Mutations at the interface of a minibinder and a Sulfobacillus DUF6504 protein

Target, a DUF6504 domain-containing protein from Sulfobacillus (possibly one domain of it): MKLLTAVWVSGQVPQKFFWNQRMIAIRRIIDYWRDIGEWWLDEPELWFWRVEGSDRGVYELAWNPEKNQWWLYHVYD

Starting binder, 79 residues: QNEESVIAAAKRFNRRKSEYYRTRDARRRRFLEEQLLRGANSLLRQIASVNFSAKHARGIARFRRWLVSFRRFLLRQLQ

Structure prediction before any mutation:
């Protein structure tokens, strides 16, 4: 899991993100869900997006609405 | 029934949930949806039966709201 320095959104939907020294445009939203993990540690609900990028990679992005931060949670093989 | 046991149940539920979000196979996803629905129902009952300490008040409120929404989502998937 890694903090993303730049994510561009339109109407709360991610459009592109900067990762591994390149801009990746989101070609398709595969899935969307909200999840809460360790609520006993006061962790917030996060908004998850599974996306196909312009590089044909599949990525799992998470938005923390309380801190307005985006994370790269998973890169699919 | 105590708050420690509810947290333990939530940890087990989280493992199944993590698998569900990663699973692509339709049959495995349906199976996990059924298991998660049972788990969500059980957790909602457990939460209702325990007096949580003040330090967990916000976390439990967040978790209960999320569980209600997730249970509704699962019911839509399984119809």

The target site runs from a strand (Asp31 to Asp35) into a loop bearing Ile36, Trp39, Trp40 and the acidic Asp42 and Glu45, with Arg50 and Glu66 nearby. The binder faces it with helices 1 and 3. All structures and binding effects described here are computed, not measured. Each round mutates the current lead, initially the starting binder. Mutated positions belong to the binder, and their partners to the target.

Round 1 makes H56L and R62E in helix 3. His56 rests on target Trp40, while Arg62 forms salt bridges with Asp42 and Glu66. Predicted binding is essentially unchanged, and the starting binder remains the lead. Leu56 still touches Trp40. Glu62 sits near the like-charged Glu66, but binder Arg58 takes over that salt bridge, perhaps compensating.

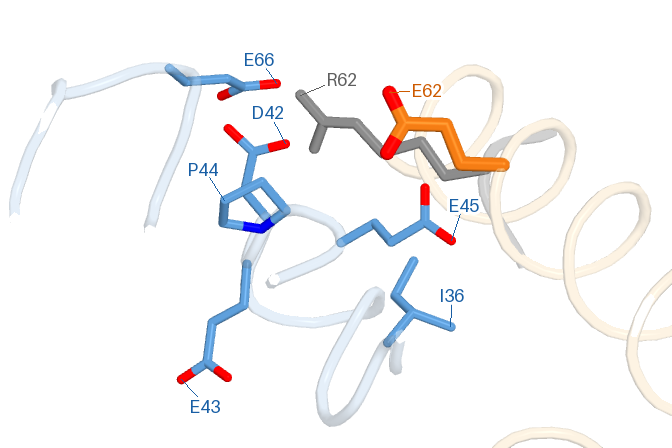
R62E near target Asp42 and Glu66, with the old side chain gray, the new one orange and target residues blue. Dashes in these pictures mark polar contacts in a single prediction; some don't hold up in repeat predictions, and the text doesn't count them.

Round 2 combines N2T and R12L, both without steady target contacts, with Y21H in helix 1, where Tyr21 lies against target Trp33 and Asp35. Predicted binding is improved, and the variant becomes the current lead. His21 stays against Trp33 and adds a hydrogen bond to it, a plausible but not isolated cause.

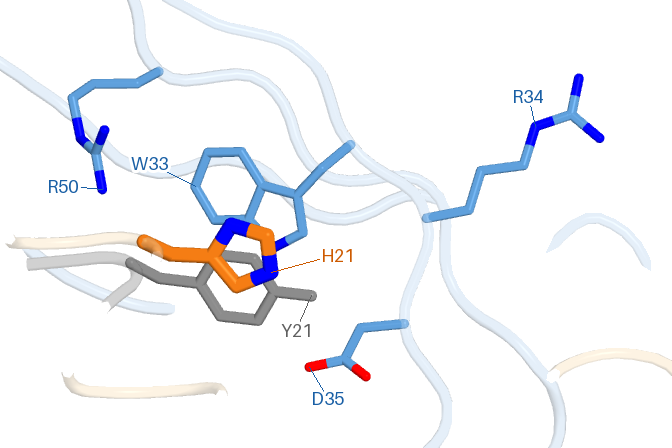
Y21H with target Trp33, Asp35 and Arg50.

Round 3 introduces S69W, F73D and Q77R at helix 3 positions that make no steady contact. The calculation favors the set, which is carried forward. Trp69 covers target Trp33 and Arg34, Arg77 pairs with Asp31 and hydrogen-bonds to the Tyr32 backbone, and Asp73 stays free. The gain probably comes from extending the interface along the strand.

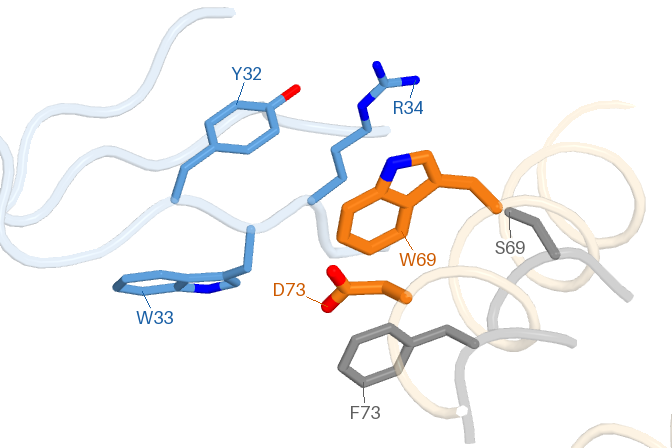
S69W and F73D with target Tyr32, Trp33 and Arg34.

Round 4 tests N14H, F63L and W69R. Asn14 in helix 1 hydrogen-bonds to the target Gly37 backbone, Phe63 in helix 3 touches Ile36 and Trp39, and Trp69 covers the strand. Predicted binding is reduced, so the mutations are dropped. His14 and Leu63 keep the old contacts. Arg69 reaches Glu45 but trades aromatic packing for a positive charge beside Arg34, a likely cost.

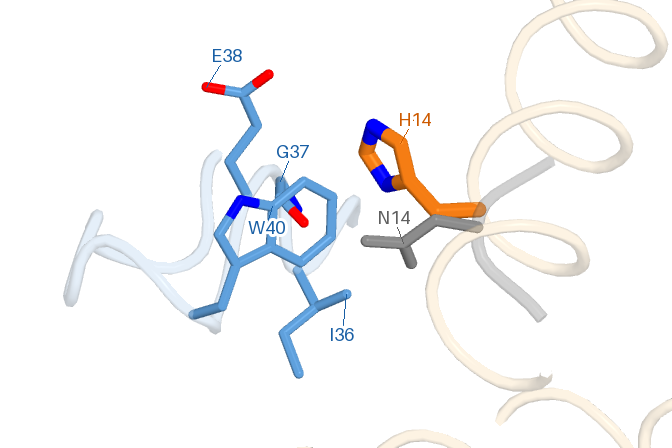
N14H with target Gly37, Glu38 and Trp40.

Round 5 applies I7N and A10D to helix 1 residues lying against target Trp39 and Trp40, and F52Y to a loop residue grazing Trp39. The calculation shows little difference, and the lead stands. Asn7 retains only Trp40, while Asp10 and Tyr52 make scant contact. A new contact between binder His56 and Trp39 may offset the losses.

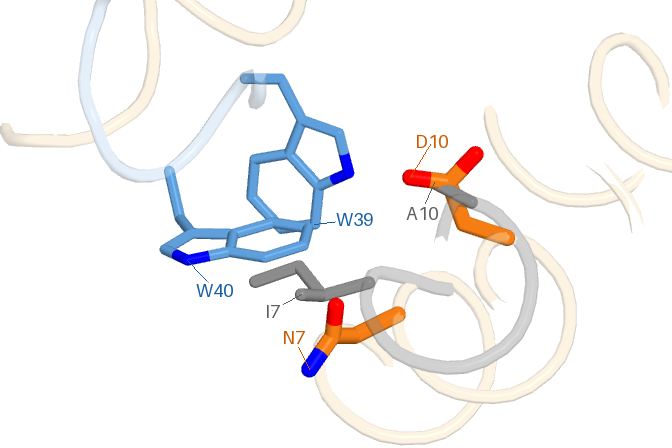
I7N and A10D with target Trp39 and Trp40.

In round 6, K11G removes a helix 1 side chain that leans on target Trp40, and F63Y adds a hydroxyl to the ring beside Ile36 and Trp39. Predicted binding holds steady, and neither is kept. Tyr63 preserves both contacts and Gly11 only brushes Trp40, suggesting that Lys11 contributes little.

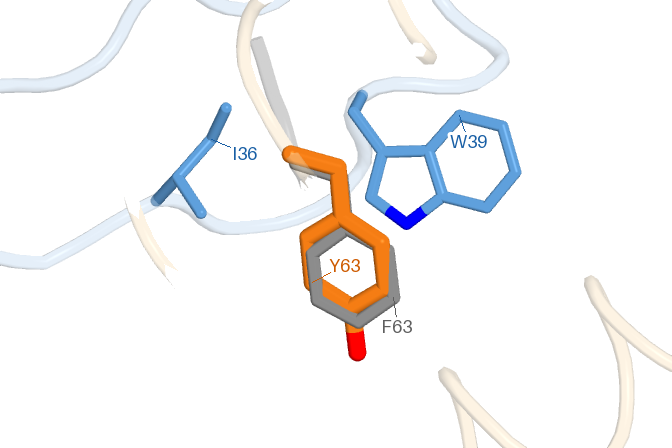
F63Y with target Ile36 and Trp39.

Round 7 pairs W66S and F70N in helix 3. Trp66 hydrogen-bonds to the target Arg34 backbone and touches Asp35, Ile36 and Glu45, whereas Phe70 has no steady partner. The pair is predicted to boost binding and gives the new lead. Ser66 hydrogen-bonds to Glu45, while binder Asn70 and Lys17 bond to the Arg34 backbone. Removing the bulky indole may let these polar groups reach the strand.

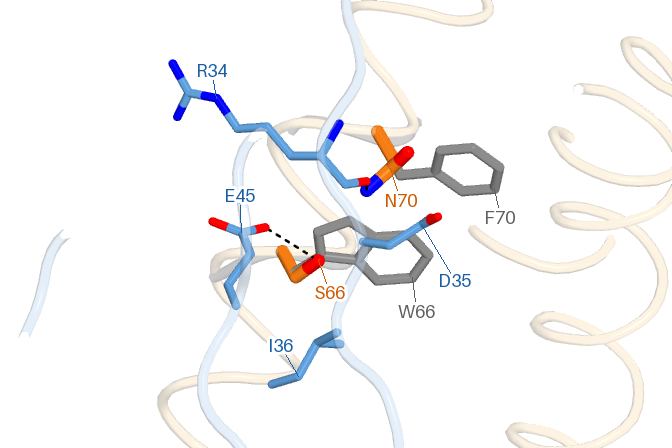
W66S and F70N with target Arg34, Ile36 and Glu45.

Round 8 makes H21D, R58K and R62Y. His21 touches target Trp33, Arg58 pairs with Asp42, and Arg62 with Asp42 and Glu66. Predicted binding is sharply reduced, and the variant is discarded. It cannot be placed reliably, so its contacts are unknown, though losing positive charge against an acidic surface is a reasonable suspect.

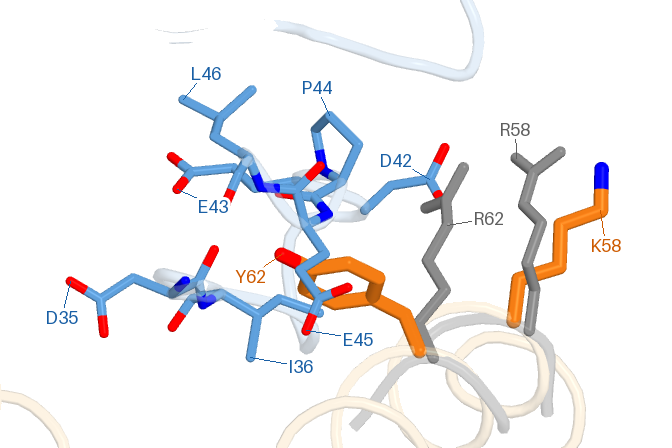
R62Y and R58K near target Asp42 and Pro44, with the variant laid onto the earlier design's pose.

Round 9 brings F63M, beside target Ile36 and Trp39, and R77W, at the salt bridge with Asp31. The calculation disfavors the pair, leaving the lead in place. Met63 keeps both neighbors, but Trp77 finds no steady partner and binder Lys17 loses its hold on the strand. The missing polar contacts probably explain the decline.

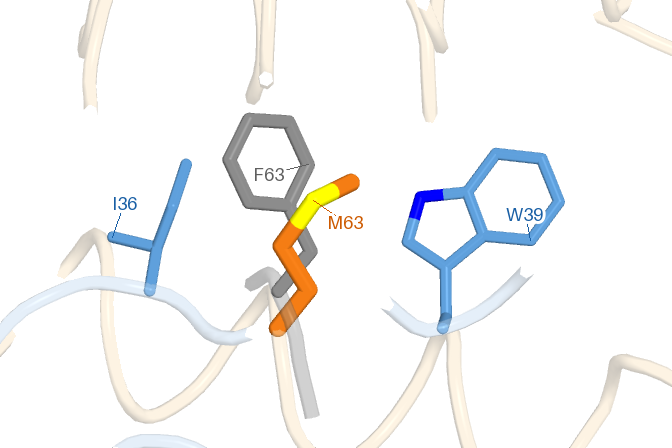
F63M with target Ile36 and Trp39.

In round 10, K17I and R58Q replace the residues that form salt bridges with target Asp35 and Asp42, respectively. They are predicted to impair binding and are not retained. Ile17 merely rests against Asp35, and Gln58 disengages. Neither neutral side chain can balance a carboxylate's charge, which likely matters here.

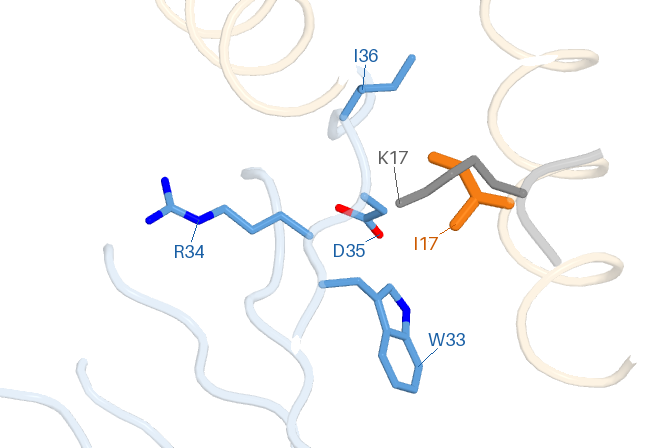
K17I with target Arg34 and Asp35.

Round 11 tries A10L and F52M, where Ala10 touches target Trp39 and Phe52 only skims it. Predicted binding is about the same, as is the lead. Leu10 spreads across Ile36, Glu38, Trp39 and Trp40, and Met52 meets Trp39. Binder Asn14 and Arg62 lose hydrogen bonds to the loop backbone, however, possibly cancelling the added packing.

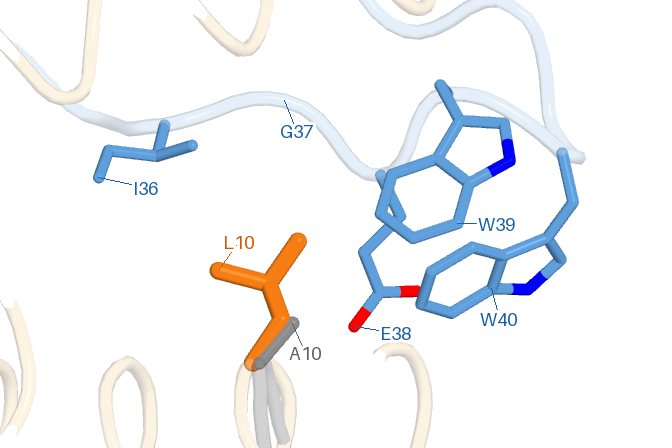
A10L with target Ile36, Glu38, Trp39 and Trp40.

Round 12 combines A10S, R58K and W69P. Ala10 contacts target Trp39, Arg58 pairs with Asp42, and Trp69 now spans Tyr32 to Arg34. The set is strongly disfavored by the calculation and is dropped. Ser10 hydrogen-bonds to Trp39, but Lys58 hardly reaches Asp42 and Pro69 loses the strand. Proline lacks a backbone NH and may also distort helix 3.

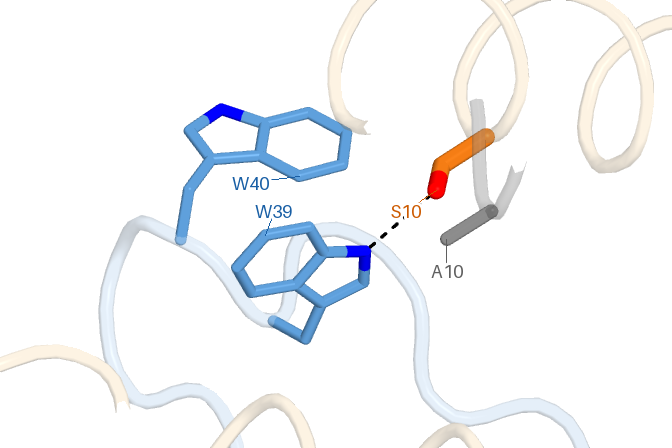
A10S with target Trp39 and Trp40.

Round 13 makes R62V and R77Y, replacing the arginine that pairs with target Asp42 and Glu66 and the one that pairs with Asp31. These are predicted to diminish binding greatly, and the lead is kept. The binder shifts, with Val62 against Ile36 and Glu45 and Tyr77 unengaged. Losing charged anchors at both ends of the site probably lets it slide.

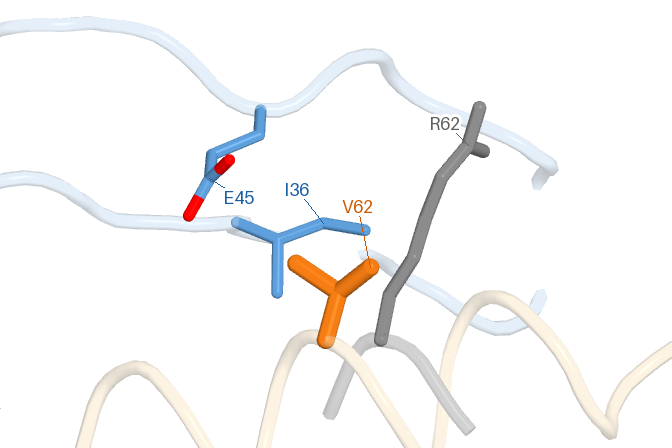
R62V with target Ile36 and Glu45, with the old binder laid onto the new pose.

Round 14 tests H21R, R58Q and I60V. His21 lies on target Trp33 and bonds through its backbone to Arg50, Arg58 pairs with Asp42, and Ile60 in helix 3 touches Trp39. Predicted binding is much reduced, so none is adopted. Val60 keeps Trp39, and Arg21 gains a salt bridge to Asp35 but loses Arg50. Gln58 disengages and binder Arg62 loosens, which may weaken the grip on the loop.

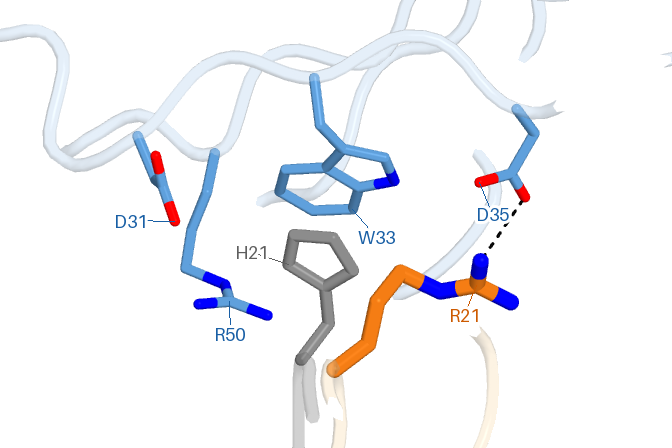
H21R with target Trp33, Asp35 and Arg50.

Round 15 introduces K17F, G59W and I60M. Lys17 holds target Asp35 and the Arg34 backbone, while Gly59 grazes Trp39 and Ile60 rests on it. The calculation heavily disfavors this variant, and it is set aside. Phe17 forfeits the polar contacts. Met60 keeps Trp39, and Trp59 meets Trp39 and Asp42, but its bulk may crowd helix 1, which loses contacts with the loop.

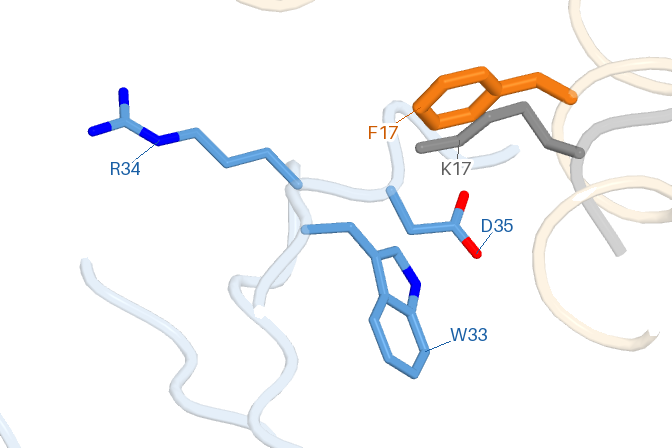
K17F with target Arg34 and Asp35.

Round 16 pairs A10V, next to target Trp39, with N14D, where Asn14 bonds to the backbone of Ile36 and Gly37. Predicted binding is reduced, and the lead carries on. Val10 touches both loop tryptophans. Asp14 loses the hydrogen bonds and sits near Asp35 and Glu38, making charge repulsion the likelier cause.

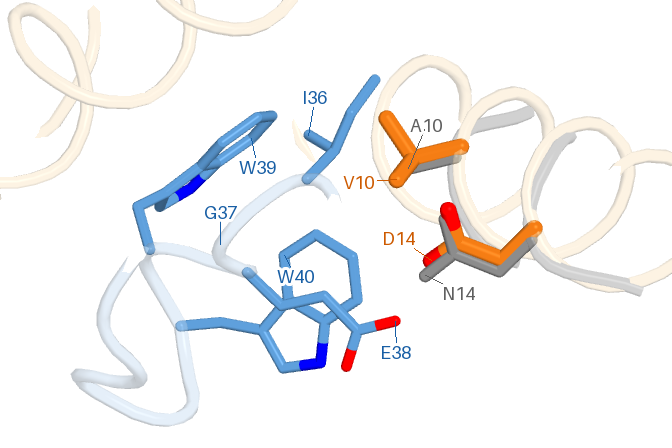
N14D and A10V with target Ile36 through Trp40.

Round 17 applies I7L, R58K and F63I. Ile7 contacts target Trp39 and Trp40, Arg58 pairs with Asp42, and Phe63 touches Ile36 and Trp39. The set is predicted to impair binding and goes no further. Leu7 and Ile63 retain their partners, but Lys58 makes no steady contact. Arginine's reach and broad guanidinium group may matter in addition to its charge.

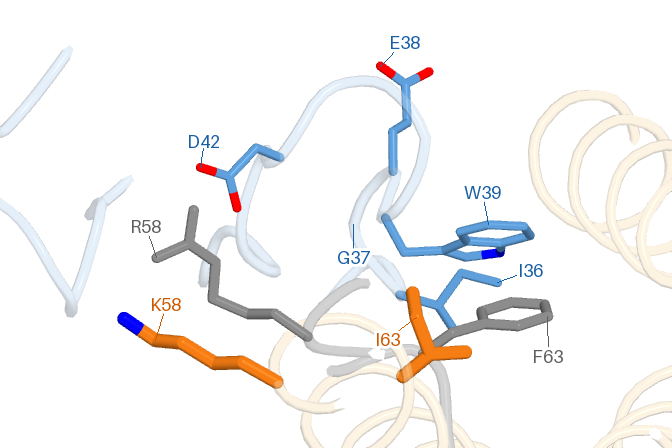
F63I and R58K with target Ile36, Trp39 and Asp42.

Round 18 makes R58Y, I60F and R77V, at residues contacting target Asp42, Trp39 and Asp31, respectively. Predicted binding is severely reduced, and the lead is retained. No dependable binding geometry emerges. Lost salt bridges or crowding by the new rings could each be responsible.

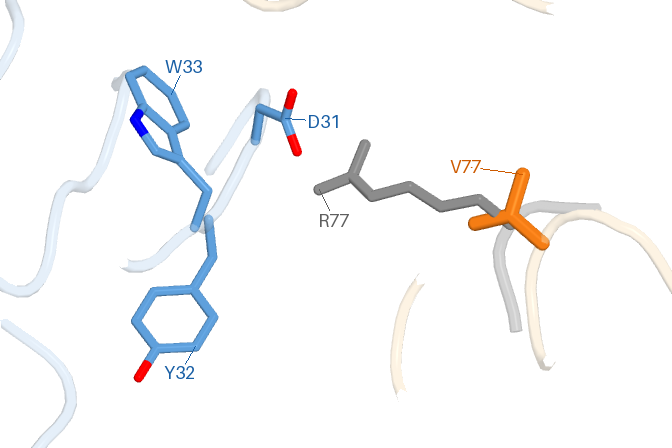
R77V near target Asp31 and Tyr32, with the variant laid onto the earlier design's pose.

Round 19 combines K11L, R62Y and N70Q. Lys11 leans on target Trp40, Arg62 pairs with Asp42 and Glu66, and Asn70 bonds to the Arg34 backbone. The mutations are predicted to diminish binding drastically and are discarded. The binder's position is too uncertain to assign contacts. The shared R62Y and similar result in round 8 cast suspicion on tyrosine here, without isolating it.

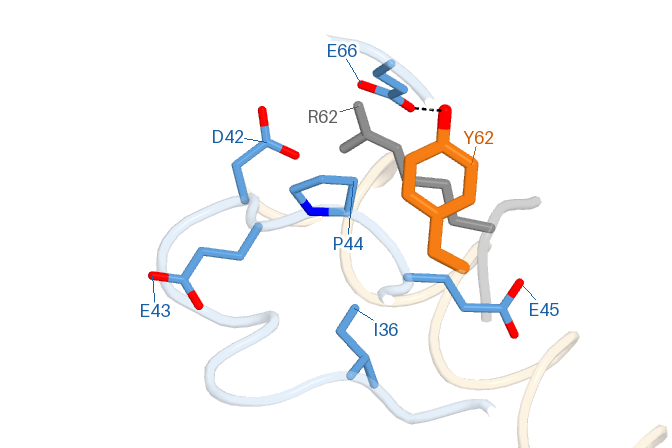
R62Y with target Ile36, Asp42 and Glu66.

The best design is the round 7 lead, carrying N2T, R12L, Y21H, W66S, S69W, F70N, F73D and Q77R. Its interface is modelled with confidence, and its predicted binding is greatly improved over the start.

Final binder: QTEESVIAAAKLFNRRKSEYHRTRDARRRRFLEEQLLRGANSLLRQIASVNFSAKHARGIARFRRSLVWNRRDLLRRLQ

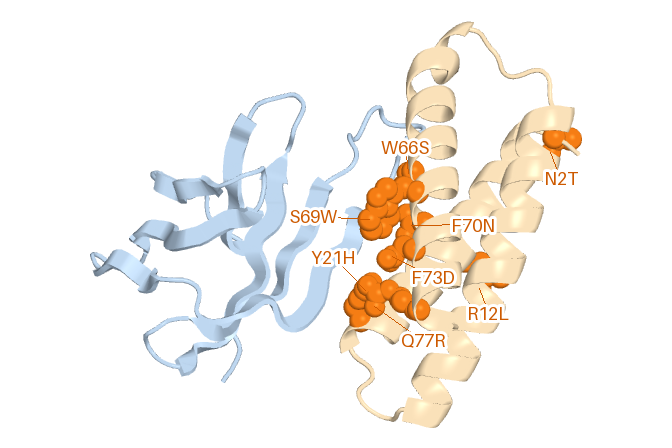
The final complex, with the target pale blue, the binder pale orange and side chains that differ from the start as orange spheres.

The predictions favor a binder that covers the target's exposed hydrophobic residues and meets its acidic ones with positive charge, although no mutation is tested alone. Binder Arg58 and Arg62 address target Asp42 and Glu66, Lys17 addresses Asp35, and Arg77 addresses Asp31. Every variant replacing Lys17, Arg58 or Arg77 is disfavored, even with lysine at 58. Replacement of Arg62 is tolerated only where Arg58 takes over its link to Glu66.

Along the target strand, the calculation favors rings at binder positions 21 and 69 against Trp33, a small polar residue at 66, and asparagine at 70 to bond with the backbone. Asn14 does the same for the loop. Binder positions 7, 10, 11, 56, 60 and 63 cover target Ile36, Trp39 and Trp40. These generally suit nonpolar or aromatic groups, but most tolerate change, and a larger residue at 10 brings no predicted gain. The predictions argue against negative charge at 14 or 21, arginine or proline at 69, tyrosine at 62, and added bulk at 59 or 60.